# Reading a nanobody interface with a Streptomyces phosphatase

Our target was a PP2C family protein-serine/threonine phosphatase from Streptomyces bacillaris, possibly a single domain of it: LAYDSGPTANPATTLSRLDRIVQALDGPSMITVVHAVIRRQAPRLWRVTLSNAGHPPPLLIPHDAPPRYLHDLTAPDPPLCVTDAFPRTTFDAVLREGDTLVLYTDGLVETPDTDIGDNLRLLREHTDVLVGRGLPLPTLIRGLLPSVQHRRDDIAVIALQARPEG

We began with this 121-residue nanobody: QVQLQESGGGLVQPGGSLRLSCAASGRVFNIQSMSWFRQAPGKEREFVAVALKVDGEKFYADSVQGRFTVSRDDAKNTVYLQMNSLKPEDTAVYYCAIEIRDDGGDFYDYWGQGTQVTVSS

This is the structural model for those sequences.
Amino acid sequence: LAYDSGPTANPATTLSRLDRIVQALDGPSMITVVHAVIRRQAPRLWRVTLSNAGHPPPLLIPHDAPPRYLHDLTAPDPPLCVTDAFPRTTFDAVLREGDTLVLYTDGLVETPDTDIGDNLRLLREHTDVLVGRGLPLPTLIRGLLPSVQHRRDDIAVIALQARPEG
Amino acid sequence: QVQLQESGGGLVQPGGSLRLSCAASGRVFNIQSMSWFRQAPGKEREFVAVALKVDGEKFYADSVQGRFTVSRDDAKNTVYLQMNSLKPEDTAVYYCAIEIRDDGGDFYDYWGQGTQVTVSS
Repeated sequence: LAYDSGPTANPATTLSRLDRIVQALDGPSMITVVHAVIRRQAPRLWRVTLSNAGHPPPLLIPHDAPPRYLHDLTAPDPPLCVTDAFPRTTFDAVLREGDTLVLYTDGLVETPDTDIGDNLRLLREHTDVLVGRGLPLPTLIRGLLPSVQHRRDDIAVIALQARPEG
Repeated sequence: QVQLQESGGGLVQPGGSLRLSCAASGRVFNIQSMSWFRQAPGKEREFVAVALKVDGEKFYADSVQGRFTVSRDDAKNTVYLQMNSLKPEDTAVYYCAIEIRDDGGDFYDYWGQGTQVTVSS
């Protein structure tokens, strides 16, 4: 008989708890958040489980395949402070050495005069072009940002890259 | 509660083959991964192979790539490790491990007691 002693906390449960706490403290204020748990499955293999409250779909950049979205546009849970006791969900991804996961706020893909689905397609395609250039990660991320005509204060981008280790 | 039972270990000559089995019993559901690890005397436990639920992916340590094959039979909640072209450095206690996700979505890891594999030189 064998027994391992510790569960890893579910990110969806964590967000549900946070939702209750925030609602109890300040009254209605919409909050978007992604909470991710990363587990090392093998020396060069990680598994990511995340709960997405109101953000656009994360973009996965495999080291050996074209970029793709982790889930479809309609799959995220609502933001915090929008509904009571919403049953929150998770999404899974596998990261191998060299894979990158990009998280971003809707300011990167929402404009008042365009369809968000088209903007998501354009973001994925633009990312594919930049990946094909072999750019270092910081330069790649800068290339995703809009030109000087777009409000940069409304945009945040975070990228996680699986790095080689021993 | 989940119990894991390894079998198939033993003594084999270099170049030989063994097939390890690990059957899970009890409240076994929603298995996310089934893995093999090994530990030689005086060394830290090391990863050998894993079979993931996600897309049925399999992954191997470099030292066993091409020689070992992991597989799972979900109907029997059993993971196998086919070990071919065995070398003396493969001598170790082999452990299976599974990761289960419960109804609330929390992750639990369970480990077997291990089975000895000895490759005599």

The site spanned the target's N-terminal stretch, around P7, T8 and N10, and an arginine-rich strand surface carrying R39, Q41, L45, R47, D92 and V94. The binder's CDR3 reached both regions, while CDR2 lay against the strands. Numbering runs sequentially along each chain, without an antibody scheme.

Every structure and outcome here came from computation, and none from the bench. Each design was built on the running best and compared with it.

## L52Y

With L52Y, predicted recognition of the target deteriorated sharply. The binder's L52, in CDR2, had rested against target Q41, and with tyrosine no reliable complex emerged. The ring may have been too bulky.

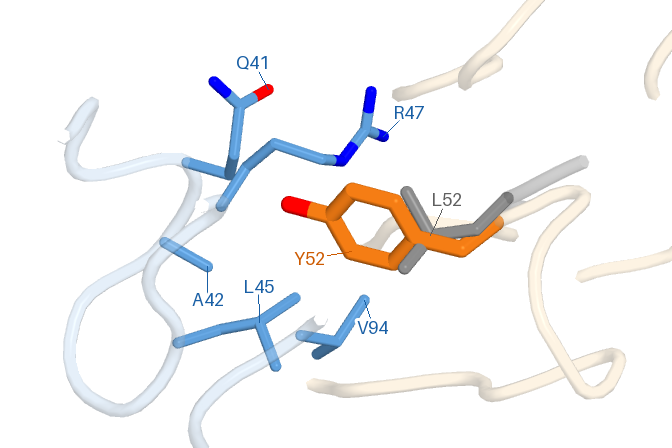
L52Y near target Q41, L45 and R47, with the old side chain gray, the new one orange and target residues blue. Here and below, any dashes link polar atoms that lie close in one sampled model; the description keeps to bonds found in a majority of the models.

## L52S

Predicted binding strength for L52S was lower than for the running best, and the binder's placement became uncertain. Serine is small and polar, so it probably gave up leucine's nonpolar contact with target Q41.

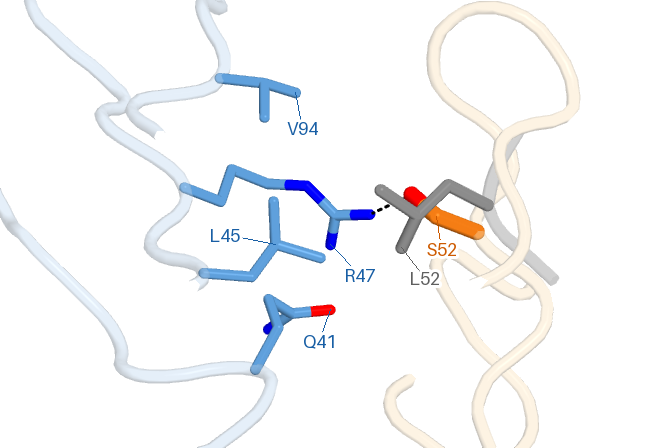
L52S beside target Q41, L45, R47 and V94.

## S33L

The modelled outcome of S33L was a large loss. The binder's S33, in CDR1, had only grazed target Q41 and R47. Leucine gave no dependable pose, suggesting that light contact did not mean spare room.

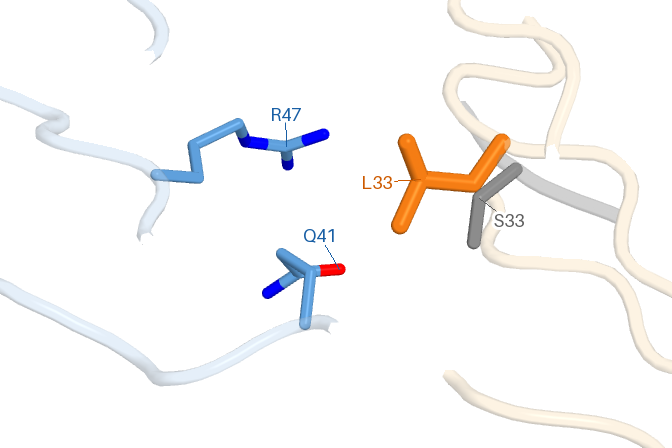
S33L with target Q41 and R47.

## E99L/D106S/F107L/Y110W

These four CDR3 substitutions shifted predicted binding very unfavorably, leaving no trustworthy pose. The binder's E99 had formed salt bridges with target R39 and R47, D106 had hydrogen-bonded to target N10's backbone, F107 had lain against target T8 and T49, and Y110 had brushed target D4. Removing the acid between two arginines was a plausible cause, though nothing isolated it.

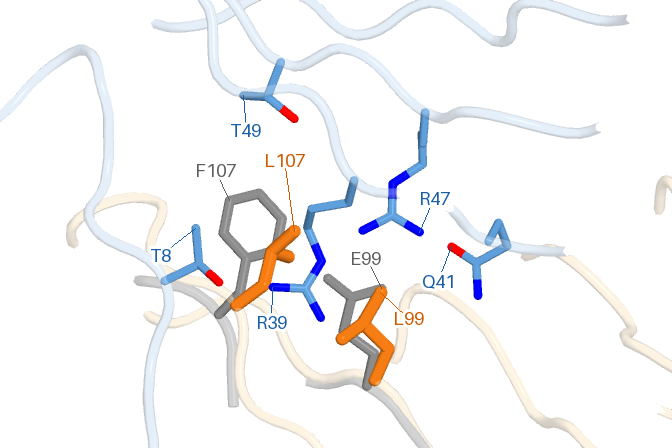
F107L and E99L, overlaid on the earlier pose, with target T8, R39, R47 and T49.

## Q32E

The computed verdict on Q32E was roughly neutral for binding. The binder's Q32, in CDR1, had skimmed target R47 and D92. Glutamate put like charge near that aspartate, perhaps offset by new packing elsewhere against the target's arginines. We kept glutamine.

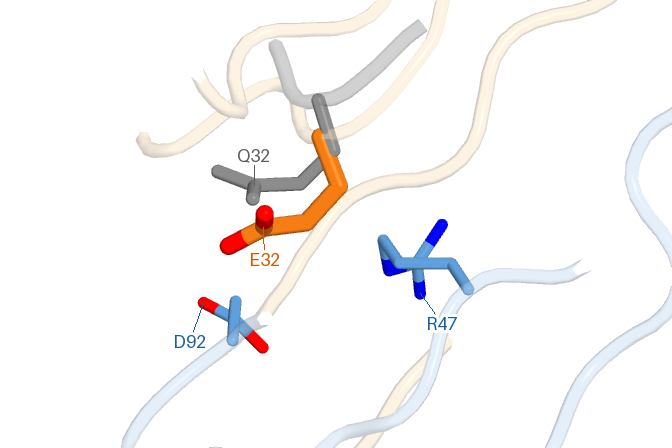
Q32E near target R47 and D92.

## G105L

G105L was expected to leave the complex about as strong as before. In CDR3, glycine had scarcely reached target N10, whereas leucine nestled against it and made a backbone hydrogen bond. But the binder's D106 lost its own bond to that residue, an apparently even trade that we did not keep.

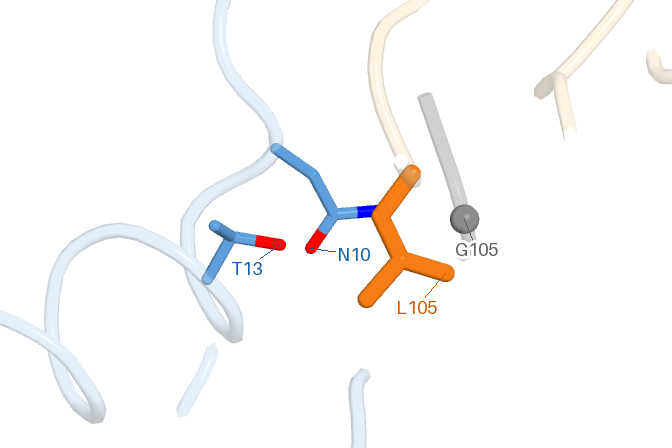
G105L beside target N10 and T13.

## G105R

With G105R, predicted recognition continued essentially unaltered. Arginine only brushed target N10 and T13, while the binder's D106 gained contact with target T8. The position seemed to tolerate long side chains without rewarding them, so glycine stayed.

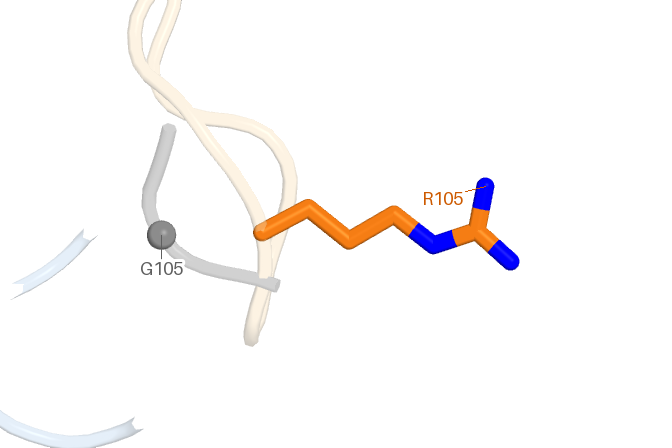
G105R, with the old binder overlaid on the new pose and no target residue close enough to draw.

## S35E

Binding for S35E was predicted to be weaker than for the running best. The binder's S35 had made no consistent target contact, yet glutamate left the pose unresolved. The contacts did not explain this.

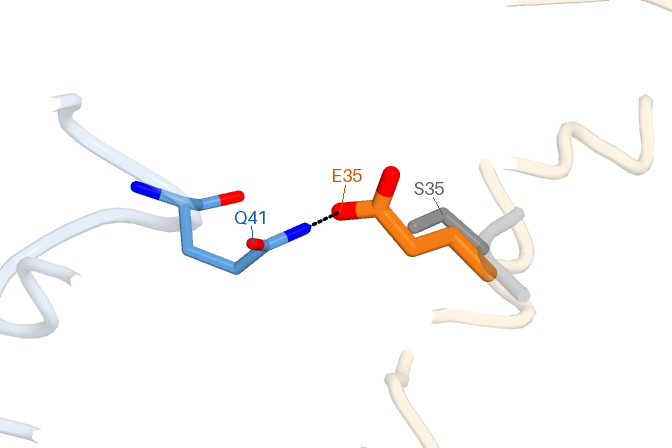
S35E with target Q41.

## L52G/R101L/Y108R/Y110L

The predicted outcome of this set was a heavy loss, with no credible complex. It removed the binder's L52 from target Q41, R101 from target T90 and D92, and Y108 from target P7, and changed the marginal Y110. Blame could not be assigned, although shrinking position 52 to serine had already been costly.

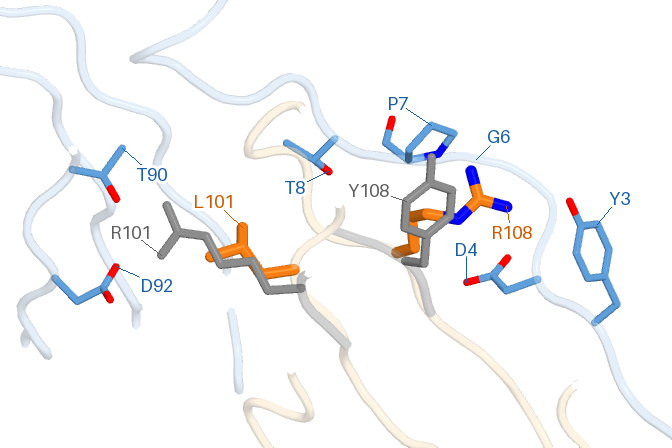
R101L and Y108R, overlaid on the earlier pose, with target P7, T8, T90 and D92.

## S33E

S33E moved modelled binding far in the unfavorable direction. An acid near target R47 might sound attractive, but no settled pose appeared. Since leucine had fared similarly, size seemed likelier than charge to be the trouble.

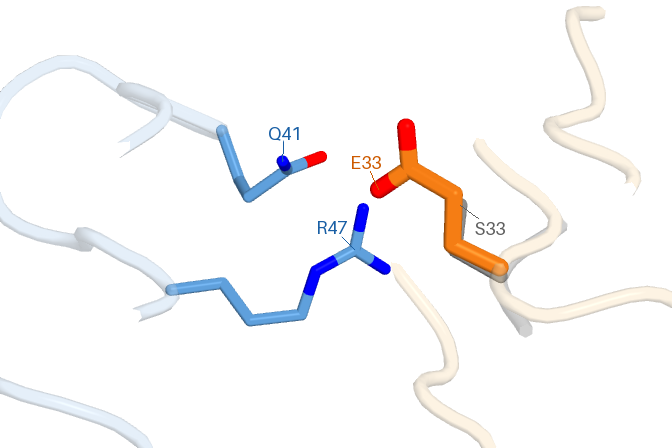
S33E with target Q41 and R47.

## R101E

R101E was predicted to stabilize binding, and it became the running best. In CDR3, arginine had made a salt bridge with target D92 and a hydrogen bond to target T90. Glutamate instead hydrogen-bonded to target N10.

Around it, the binder's G105 formed a backbone-to-backbone hydrogen bond with target N10, and E99 settled against target R39, while D106 lost its bond to target N10 and F107 left target T49. The rearranged loop was apparently worth more than the salt bridge.

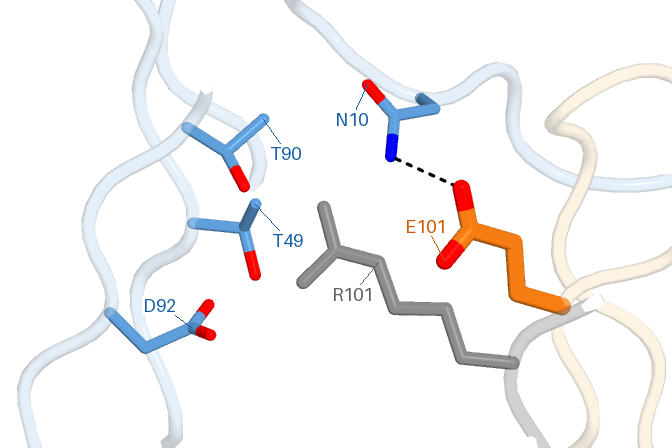
R101E with target N10, T49, T90 and D92.

## D55G

D55G was expected to make little difference to the complex. Neither aspartate nor glycine at this CDR2 position held a lasting contact with the target, and we kept aspartate.

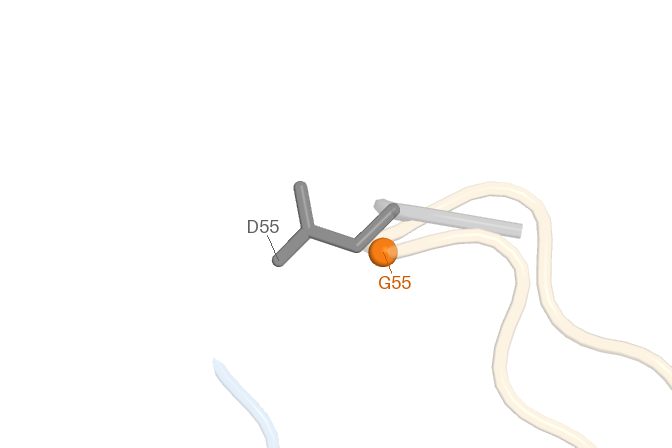
D55G, with no target residue near enough to draw.

## Y108M

With Y108M, predicted recognition improved, and we carried it forward. Methionine lay against target P7, as tyrosine had. Elsewhere, the binder's F107 regained target T49 and Q32 met target R47, although D109 came near the like-charged target D4. A flexible, nonpolar side chain may have let CDR3 seat more comfortably.

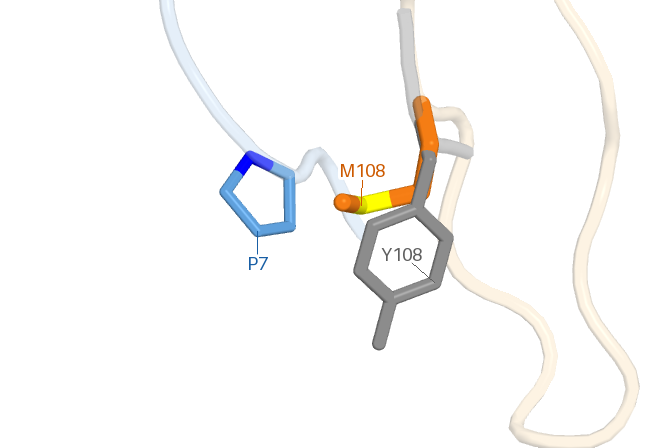
Y108M against target P7.

## D55E/K58R/E101R/G104D

Computed binding strength for this variant fell below the running best. The binder's E55 gained a salt bridge with target R68, D104 made a backbone hydrogen bond to target T13, R101 bonded to target N10 and T90, and R58 made no stable contact.

However, the binder's G105 exchanged its backbone-to-backbone bond with target N10 for another backbone hydrogen bond, F107 left target N10, and Q32 left target R47. New polar contacts evidently did not guarantee a better design.

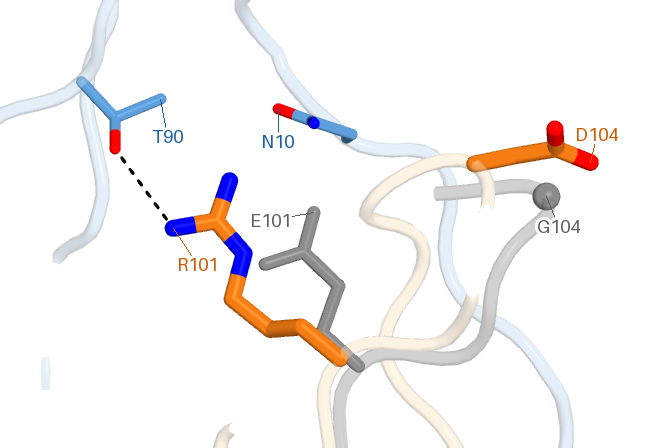
E101R and G104D with target N10 and T90.

## E101R

The predicted outcome of E101R alone was a loss. Arginine recovered its contacts with target T90 and D92, but the binder's Q32, G105 and F107 lost the same contacts as in the previous design. This reversal supported the idea that glutamate helped through the arrangement of the surrounding loop.

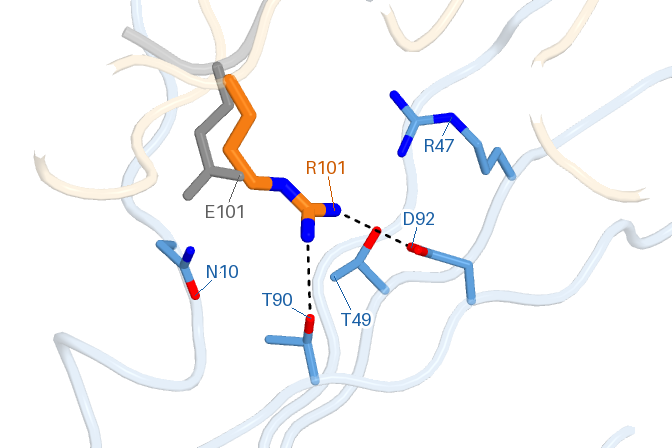
E101R with target N10, R47, T90 and D92.

## L52I/E101Q/G105P/D109E

Together, these substitutions shifted predicted binding steeply downward, and the complex could not be placed reliably. They altered the binder's L52 beside target Q41, E101 and G105 at target N10, and D109, the salt-bridge partner of target R39. Proline lacks a backbone NH and restricts loop shape, making it a suspect, but it was never tested alone.

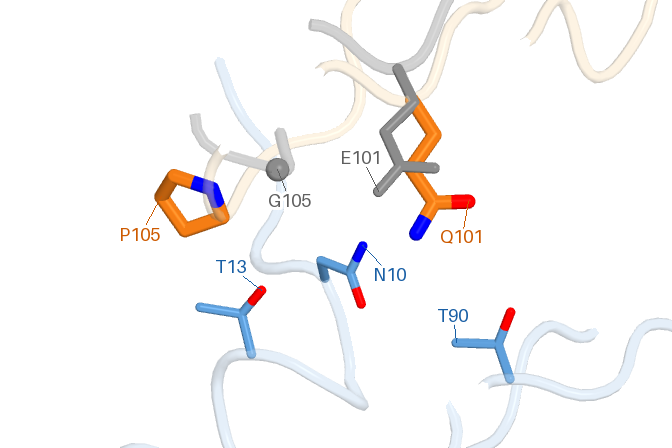
G105P and E101Q near target N10, T13 and T90.

## L52V/E57V/G104S/D106Y

The computed verdict on this set was stabilizing, and it became the running best. The binder's V52 retained contact with target Q41. V57 traded glutamate's salt bridge with target R96 for nonpolar contact with target L45 and V94. Y106 spread across target P7, T8 and A9, where aspartate had met only T8. S104 brushed target T13, as glycine had brushed target R17.

The binder's F59 also gained target R44, while W111 lost its hold on target D4. Broader packing plausibly explained the gain, but no single substitution could take the credit.

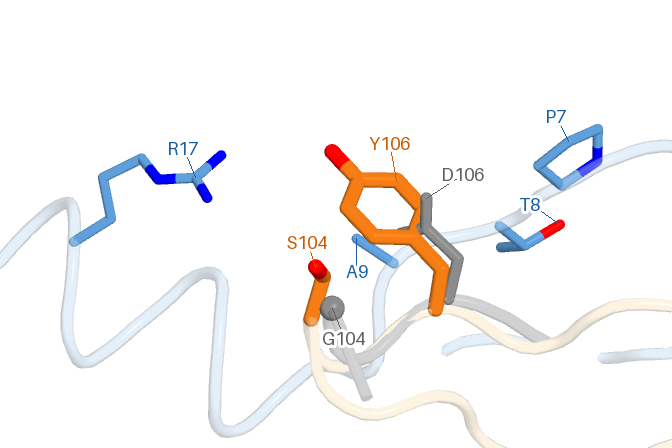
D106Y and G104S with target P7, T8, A9 and R17.

## Q32D/S33M/S35Y/F59Y

These substitutions were expected to weaken the complex greatly, and no convincing pose remained. The binder's Q32 had leaned on target R47, S33 had by now hydrogen-bonded to target Q41, and F59 had covered target A42, R44 and L45. S35 had no regular partner. Enlarging positions 33 and 35 echoed earlier losses, though the effects could not be separated.

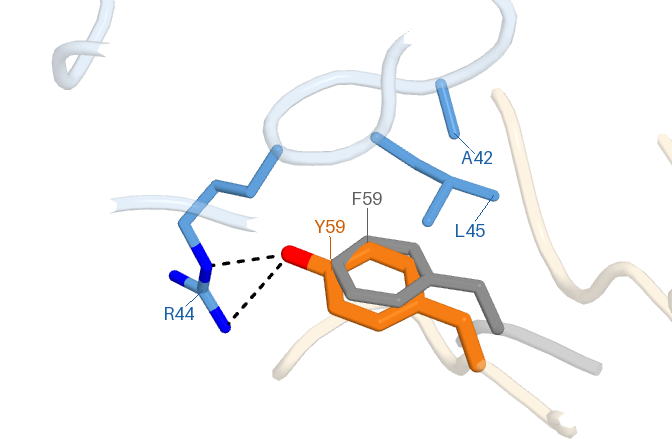
F59Y with target A42, R44 and L45.

## What this target wants from a binder

The best design carried L52V/E57V/R101E/G104S/D106Y/Y108M, and its predicted binding was far better than the starting design's, with a confidently modelled interface.

Its sequence was: QVQLQESGGGLVQPGGSLRLSCAASGRVFNIQSMSWFRQAPGKEREFVAVAVKVDGVKFYADSVQGRFTVSRDDAKNTVYLQMNSLKPEDTAVYYCAIEIEDDSGYFMDYWGQGTQVTVSS

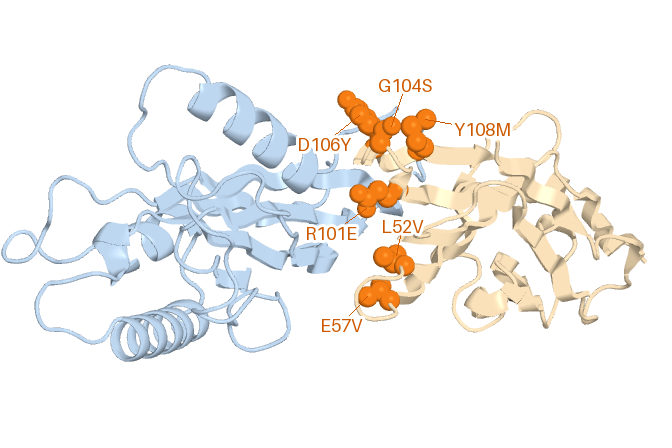
The final complex, with the target pale blue, the binder pale orange and side chains changed from the start as orange spheres.

The predictions favored a binder with acids facing the target's arginines: E99 at target R39 and R47, D109 at target R39, and D62 at target R44, though none was tested alone. Beside them, the binder's F47, V52, V54, V57 and F59 formed a nonpolar surface over the target's Q41 to L45 stretch and V94.

Along the target's P7 to N10 stretch, the predictions preferred glutamate to arginine at binder position 101, and methionine to tyrosine at 108. The best design also had aromatics at 106 and 107, with G105 and F107 pairing their backbones with the target's.

The models argued against enlarging the binder's S33 or S35, and against tyrosine or serine at 52, where leucine and valine were accommodated. Substitutions at 55 and 105 bought nothing alone. Finally, they did not favor keeping a salt bridge for its own sake: two of the gains came with one given up.